The target is a cysteine methyltransferase from Actinomycetes, with the sequence: MDEDYVEAVLALVEQVPPGRVTTYGAIARLVGTAGPRQVGQVMALHGDAVPWWRVVHADGRPATCHDGTALKHLRAEGVPLTASGRVDVTPAR

The starting nanobody, numbered sequentially rather than by an antibody scheme, is: EVQLVESGGGLVQPGGSLTLSCAASGFTDDILEMAWYRQAPGKKRELVAGILGNGYTLYDDSVKGRFTISRDNAKNSVYLQMNSLRAEDTAVYYCARYSWGDSGVLEAVWGQGTLVTVSS

Predicted starting complex, target first:
């Protein structure tokens, strides 16, 4: 995996503030032609030092990496969650 | 009304230079990134360059060393300095602004685009 690509993904995730989220697809569009699966691989392998729990799937499902602890982090930051444990990813007006 | 307005496109010879500008207005939310994308005929829209809120810049490999993205926070604007232009740089260039708005989920607002034609 390209070292410059890994650095760009991590730099983006570091900029997501508490209580805010992004998606794997949005990161992929921001860093280039790589797809959301490759972003997920970067997060799984290199994401320990960044707020990886703030990156969710397109349907709002929390990340499953890092022993599946993303939901705990999201609740602690006050991220609104549906009854099924998903982040509401509907765009604002 | 939120808006992004691109300008600075035009016709230029190979090896030439252009500066694209993108002015943002009507925004009150936090920003993650402003970026330039381009779409050549028959191709998908692709990232050219981005600049994060903290100043970190990123570039597509095809433009590294030739293009420079910069930001003027006082004018709420980003710029793309394009040097050593090639025919393959011909495209419609779009400005995009990534932020969270009220939703807490990252979203993009796009400009209408400005055409850059690099031709003899």
């Amino acid at each position: 995996m390209d070292e410059d690509y890994v650095e760009a993904v991590l730099a983006l995730v570091e900029q997501v503030p508490p209580g805010r989220v992004t998606t794997y697809g949005a990161i992929a569009r921001l860093v280039g032609t790589a797809g959301p699966r490759q972003v997920g691989q970067v997060m799984a392998l290199h994401g320990d030092a960044v707020p990886w729990w703030r990156v969710v799937h397109a349907d709002g499902r929390p990340a499953t990496c890092h022993d599946g602890t993303a939901l705990k982090h999201l609740r602690a930051e006050g991220v609104p969650l549906t009854a099924s444990g998903r982040v509401d990813v509907t765009p604002a007006r | 009304e939120v808006q992004l307005v691109e300008s600075g496109g035009g016709l230029v010879q190979p090896g030439g230079s252009l500066t694209l500008s993108c002015a943002a207005s009507g925004f009150t939310d936090d920003i993650l990134e402003m970026a330039w994308y381009r779409q050549a005929p028959g191709k998908k829209r692709e990232l050219v360059a981005g600049i994060l809120g903290n100043g970190y810049t990123l570039y597509d490999d095809s433009v590294k060393g030739r293009f420079t993205i910069s930001r003027d926070n006082a004018k709420n604007s980003v710029y793309l300095q394009m040097n050593s232009l090639r025919a393959e740089d011909t495209a419609v260039y779009y400005c995009a602004r990534y932020s969270w708005g009220d939703s807490g989920v990252l979203e993009a607002v796009w400009g209408q685009g400005t055409l850059v034609t690099v031709s003899s």

All structures and binding outcomes described here are computed predictions, not experimental measurements.

The first step, S103A, removes the hydroxyl from a serine in the binder's CDR3 that rests against target Ala92. Think of it as a predicted downgrade to binding. The variant cannot be placed reliably on the target, so a preference for polarity here is only a tentative inference. The starting sequence remains the working design.

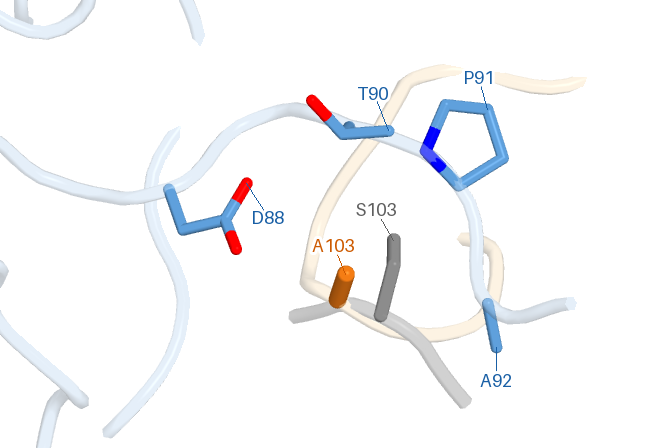
S103A is shown with target Asp88, Thr90, Pro91 and Ala92, the old side chain gray, the new one orange and target residues blue. In every panel, a dashed line is a polar contact in that particular model; the text follows the consensus of the predictions, so the two can differ.

L32I+E33S alters CDR1, where Leu32 touches target Leu12 and Gln15, and Glu33 touches target Leu30. The pair is expected to render the binder less potent than the working design, and is dropped. No dependable binding geometry emerges, and the effects of rebranching one side chain and shortening the other cannot be separated.

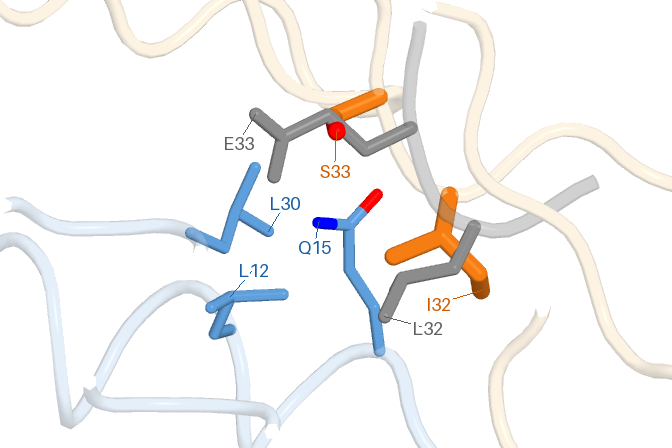
L32I+E33S is shown with target Leu12, Gln15 and Leu30.

L32F replaces the same leucine, beside target Leu12 and Gln15, with an aromatic residue. Under this variant, interaction is predicted to be favoured, and it becomes the working design. Phe32 keeps both contacts and also reaches target Leu30, from which binder Glu33 largely withdraws. The broader ring probably spans the two helical leucines more fully.

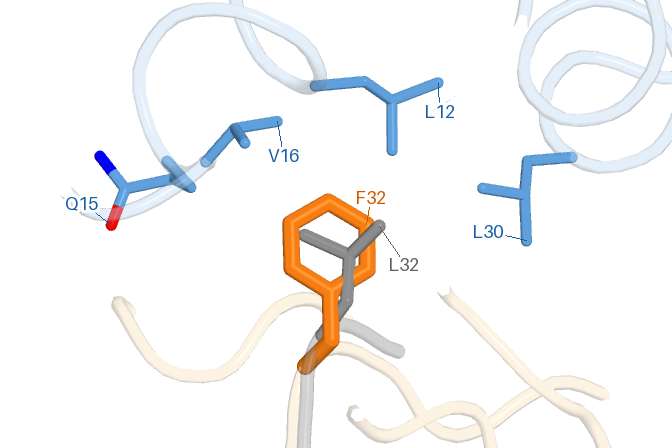
L32F is shown with target Leu12, Gln15, Val16 and Leu30.

E33Q removes the charge from Glu33, which now only grazes target Leu12 and Leu30. Think of it as neutral for predicted binding; it is not kept. Gln33 settles against Leu30, suggesting that neither restoring this contact nor removing the charge is enough to help.

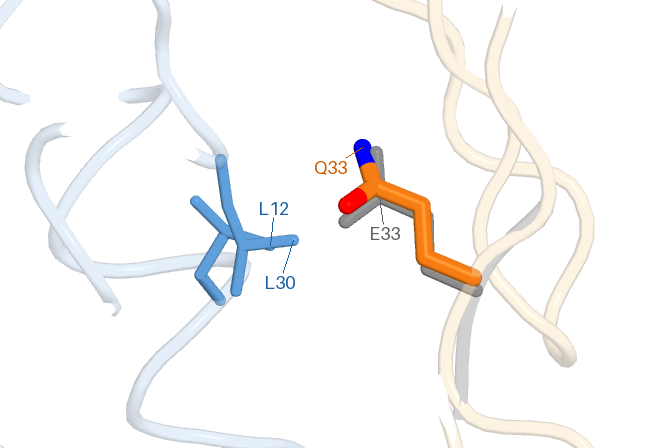
E33Q is shown with target Leu12 and Leu30.

F32L+Y56M exchanges two binder rings: Phe32, against target Leu12, Gln15 and Leu30, and CDR2 Tyr56, along target Glu7, Ala8 and Ala11. The pair is predicted to render the binder less potent and is set aside. Leu32 no longer reaches Leu30, and Met56 loses Glu7, although new hydrogen bonds appear elsewhere. Undoing L32F probably contributes, while the methionine's share is unknown.

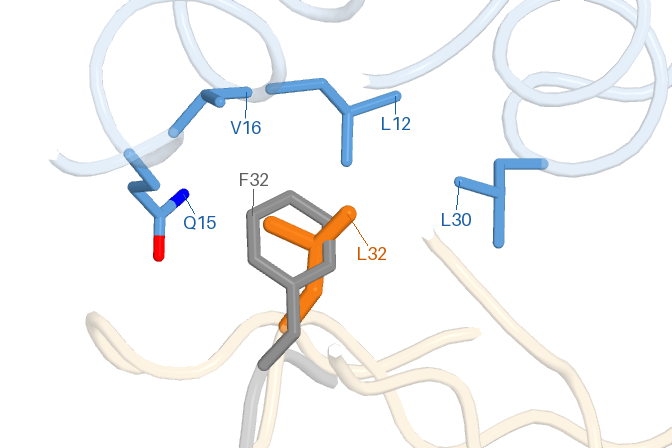
F32L is shown with target Leu12, Gln15, Val16 and Leu30.

E33M+G104W changes the lightly engaged Glu33 and CDR3 Gly104, whose backbone hydrogen-bonds to that of target Val21. Under this variant, modelled interaction is essentially unaffected, and the working design stands. Met33 meets target Leu30, while Trp104 preserves the backbone bond and touches target Pro80. Position 104 apparently has room for bulk, though the added contacts bring no net benefit.

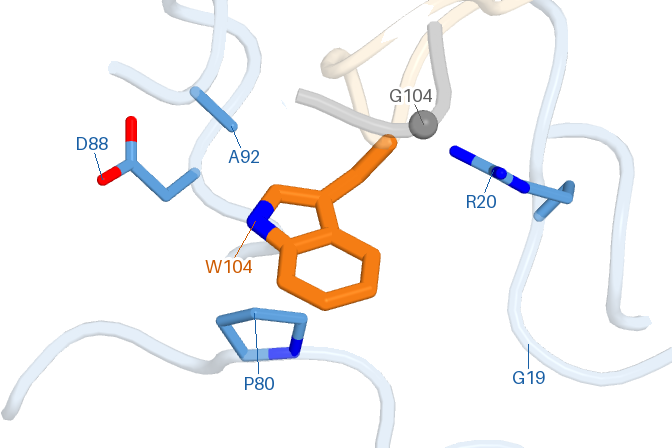
G104W is shown with target Gly19, Arg20, Pro80, Asp88 and Ala92.

L52S+Y98H puts smaller, more polar residues in place of CDR2 Leu52, which contacts target Leu12, and CDR3 Tyr98, which contacts target Leu30. The pair amounts to a computed downgrade and is discarded. Ser52 hydrogen-bonds to target Gln15 instead, and His98 finds no lasting partner. An exposed hydrogen bond competes with water and plausibly cannot repay the lost cover over the target's leucines.

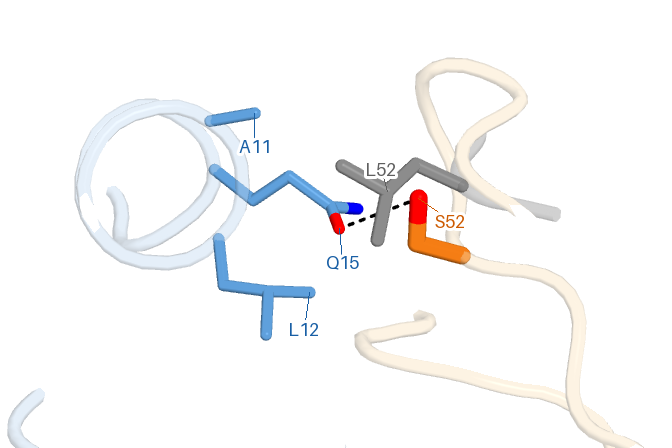
L52S is shown with target Ala11, Leu12 and Gln15.

G104D introduces a carboxylate at the glycine that pairs with the backbone of target Val21. It is expected to render the binder far less potent and is not retained. No trustworthy complex is obtained. Since tryptophan is accommodated here, size alone is an unlikely cause; negative charge near target Asp88, or the cost of stripping water from it, is more plausible.

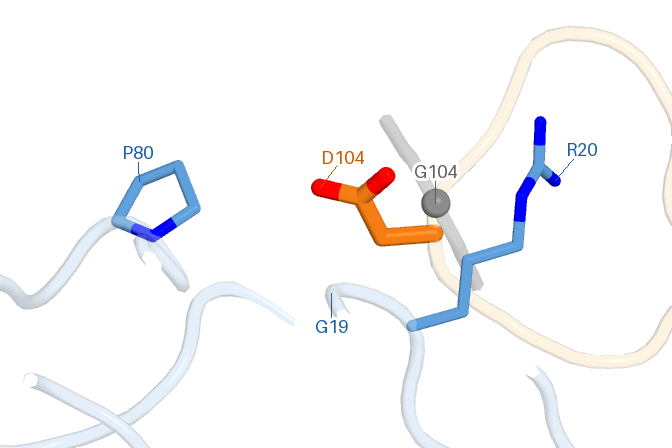
G104D is shown with target Gly19, Arg20 and Pro80.

N54S+G101W shortens CDR2 Asn54, which lies against target Gln15, and enlarges CDR3 Gly101, whose backbone hydrogen-bonds to target Arg20. Under this variant, predicted interaction is strongly disfavoured, so the working design stays. The binder's placement becomes uncertain. An indole might distort the loop, but the loss of the asparagine could also be responsible.

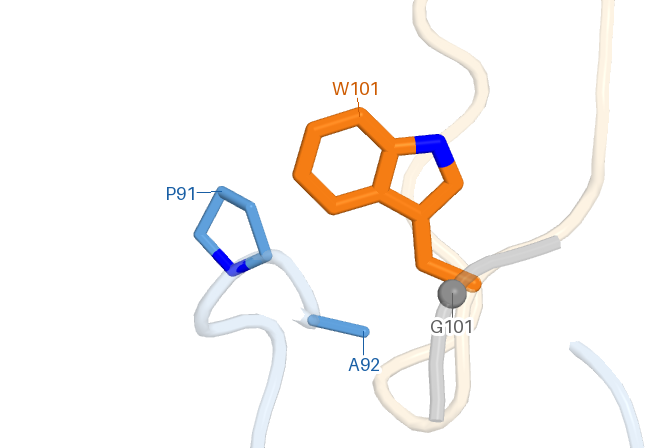
G101W is shown with target Pro91 and Ala92.

E33A+G101S trims Glu33, at the fringe of target Leu12 and Leu30, and gives a small side chain to the glycine bonded to target Arg20. Think of the pair as a large upgrade to predicted binding; both changes enter the working design. Ala33 sits against Leu30, Ser101 makes no persistent contact, and binder Asp30 gains a salt bridge to Arg20. The loops may settle more comfortably, but the contacts do not explain the size of the gain or show which change supplies it.

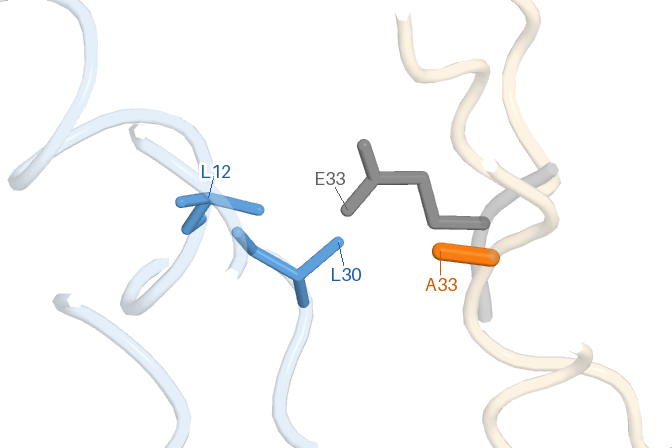
E33A is shown with target Leu12 and Leu30.

W100F+D102S acts in CDR3, where Trp100 covers target Val16, Pro17 and Arg20, and Asp102 has no stable partner. The pair is expected to leave the binder about equally potent and is not adopted. Phe100 covers the same residues, Ser102 brushes target Ala92, and the salt bridge from binder Asp30 disappears. The smaller ring appears sufficient for this patch.

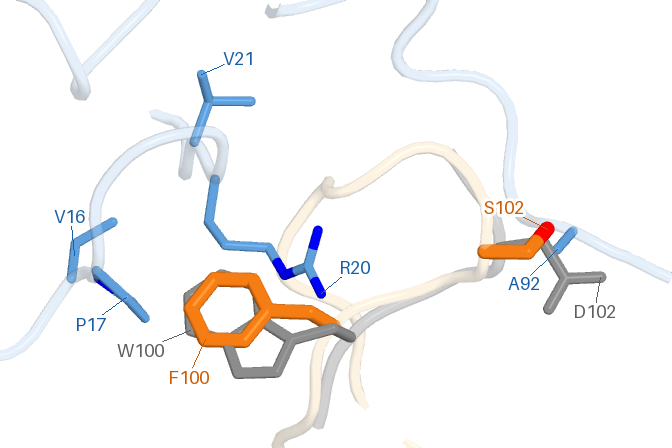
W100F+D102S is shown with target Val16, Pro17, Arg20, Val21 and Ala92.

M34D+W100F combines that ring change with an acid at CDR1 Met34, which does not engage the target. Under this variant, computed interaction is roughly unaffected, and the working design is unchanged. Phe100 again holds the tryptophan's contacts, and Asp34 stays off the target, which may be why its charge is tolerated.

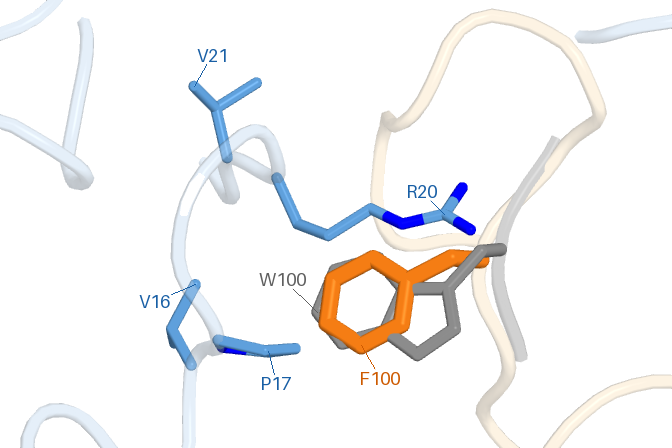
W100F is shown with target Val16, Pro17, Arg20 and Val21.

F32R+L58I+Y98T+S103G involves all three binder loops. Phe32 contacts target Leu12, Gln15, Val16 and Leu30; CDR2 Leu58 contacts target Ala8 and Leu12; Tyr98 meets Leu30; and Ser103 skims target Pro80 and Asp88. Think of the combination as a severe predicted downgrade, which is rejected. No reliable bound structure results. Putting a charge on the leucine patch while removing its aromatic cover is a likely cause, though no change is isolated.

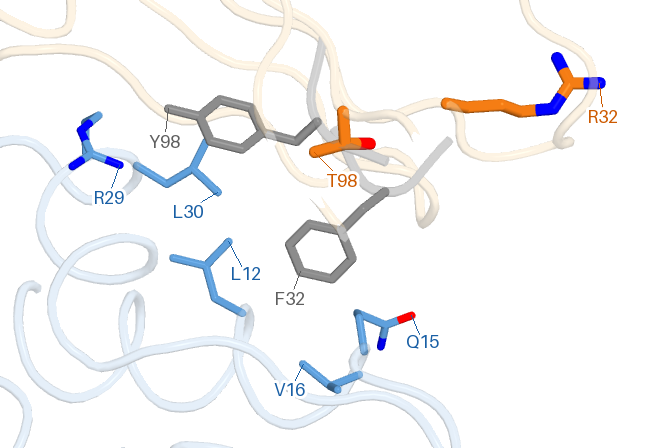
F32R+Y98T is shown with target Leu12, Gln15, Val16, Arg29 and Leu30, the variant superimposed on the earlier design's pose.

M34D+W100F+D102S+S103K revisits the unengaged Met34 and Asp102 and the ring over target Val16, Pro17 and Arg20, and adds a lysine where Ser103 skims target Pro80 and Asp88. The set is predicted to render the binder more potent and becomes the working design. Lys103 forms a salt bridge with Asp88, lies against target Ala92, and hydrogen-bonds to the side chain and backbone of target Thr90. Target Arg93 gains a hydrogen bond with binder Ser99 and a salt bridge with binder Glu107, while the Asp30 bridge is lost. The other changes are neutral in their earlier pairings, which points toward the lysine, but the gain can be assigned only to the set.

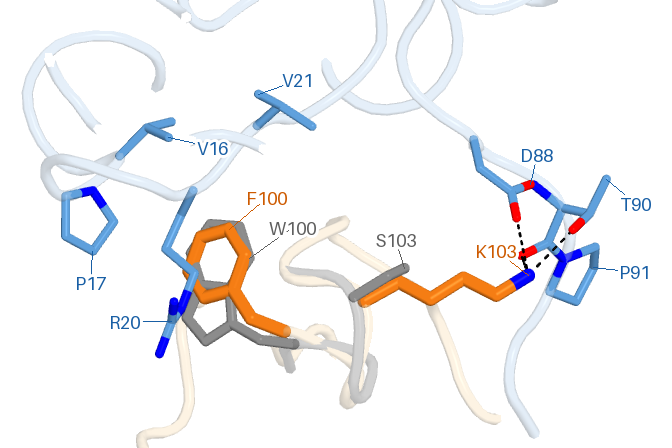
W100F+S103K is shown with target Val16, Pro17, Arg20, Asp88 and Thr90.

S99A+F100Y removes the CDR3 hydroxyl bonded to target Arg93 and adds one to the ring over target Val16, Pro17 and Arg20. Under this variant, predicted interaction is little affected, and neither change is kept. Ala99 loses the bond, and Tyr100 retains Pro17 and Arg20 but not Val16. Both lost contacts seem dispensable, unless the changes offset each other.

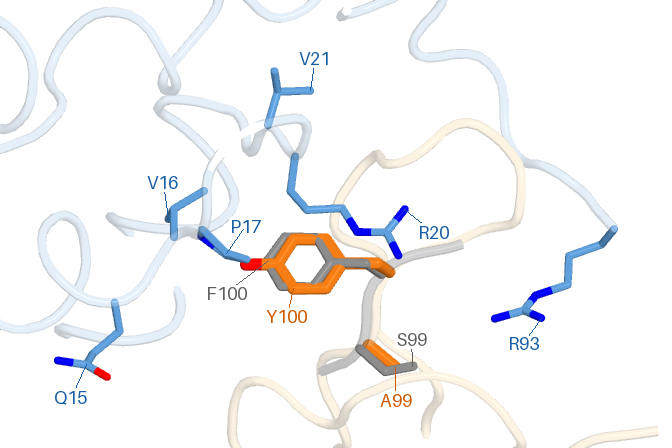
S99A+F100Y is shown with target Val16, Pro17, Arg20 and Arg93.

G104Y+E107F replaces the glycine paired with target Val21 and CDR3 Glu107, which touches target Pro91 and Ala92, hydrogen-bonds to the Ala92 backbone and bridges to Arg93. Think of the pair as a large downgrade to modelled binding; it is dropped. Tyr104 keeps the backbone pairing and adds contacts with target Arg20, Pro80, Val87 and the Asp88 backbone. However, Phe107 disengages, and binder Lys103 and Ser99 lose their respective links to Asp88 and Arg93. New aromatic contact apparently cannot replace this polar network.

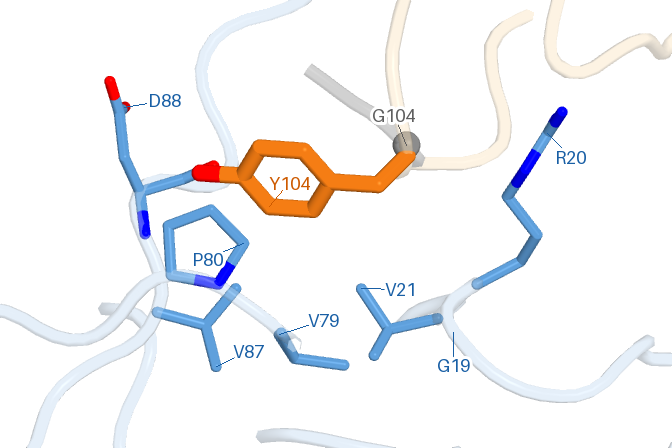
G104Y is shown with target Arg20, Val21, Pro80, Val87 and Asp88.

Y56W+S102F+K103I+V105M changes Tyr56 beside target Ala11, Ser102 near target Ala92, Lys103 at target Asp88, Thr90 and Ala92, and Val105 against target Val21 and Val89. The set is expected to render the binder far less potent and is not carried forward. Trp56 keeps Ala11 and Phe102 reaches target Pro91, but Ile103 touches only Val89 and Met105 only Val21. Binder Ser99 and Glu107 also lose contacts. Trading polar bonds for hydrophobic surface probably suits this target loop poorly, although the blame cannot be divided.

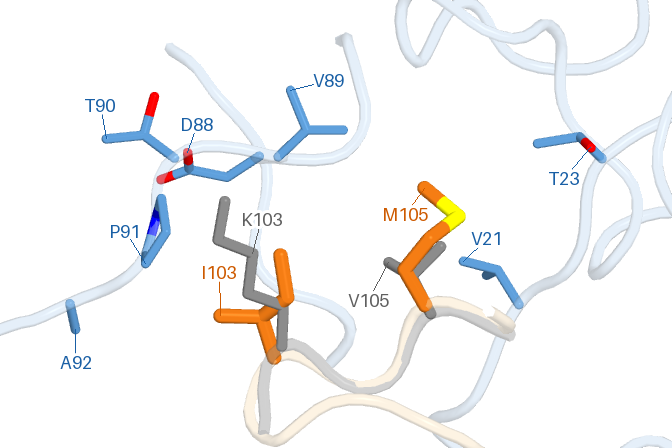
K103I+V105M is shown with target Val21, Asp88, Val89, Thr90 and Ala92.

The best design overall, predicted to bind far better than the start in a confidently modelled complex, carries L32F+E33A+M34D+W100F+G101S+D102S+S103K: EVQLVESGGGLVQPGGSLTLSCAASGFTDDIFADAWYRQAPGKKRELVAGILGNGYTLYDDSVKGRFTISRDNAKNSVYLQMNSLRAEDTAVYYCARYSFSSKGVLEAVWGQGTLVTVSS

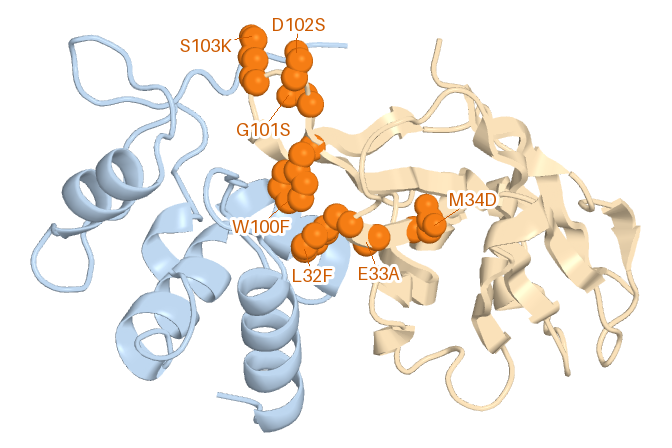
The final complex is shown with the target pale blue, the binder pale orange and side chains that differ from the start as orange spheres.

The predictions favour hydrophobic cover over the target's helical Leu12 and Leu30, supplied by binder Phe32 with Leu52 and Tyr98. Small residues at binder positions 33 and 101 are favoured as a pair. Over target Pro17 and Arg20, binder position 100 accepts tryptophan, phenylalanine or tyrosine. The backbones of binder Gly104 and Leu106 pair with target Val21, while Val105 between them provides a compact nonpolar contact.

Toward the target's C-terminus, the predictions instead favour complementary charge, with binder Lys103 facing Asp88 and Thr90, and binder Glu107 facing Arg93. They argue against aspartate at binder position 104 and alanine at 103. On the less certain evidence of combined changes, they also discourage charged or small polar replacements for the hydrophobic cover, bulk at 101, and hydrophobic replacements for Lys103 or Glu107.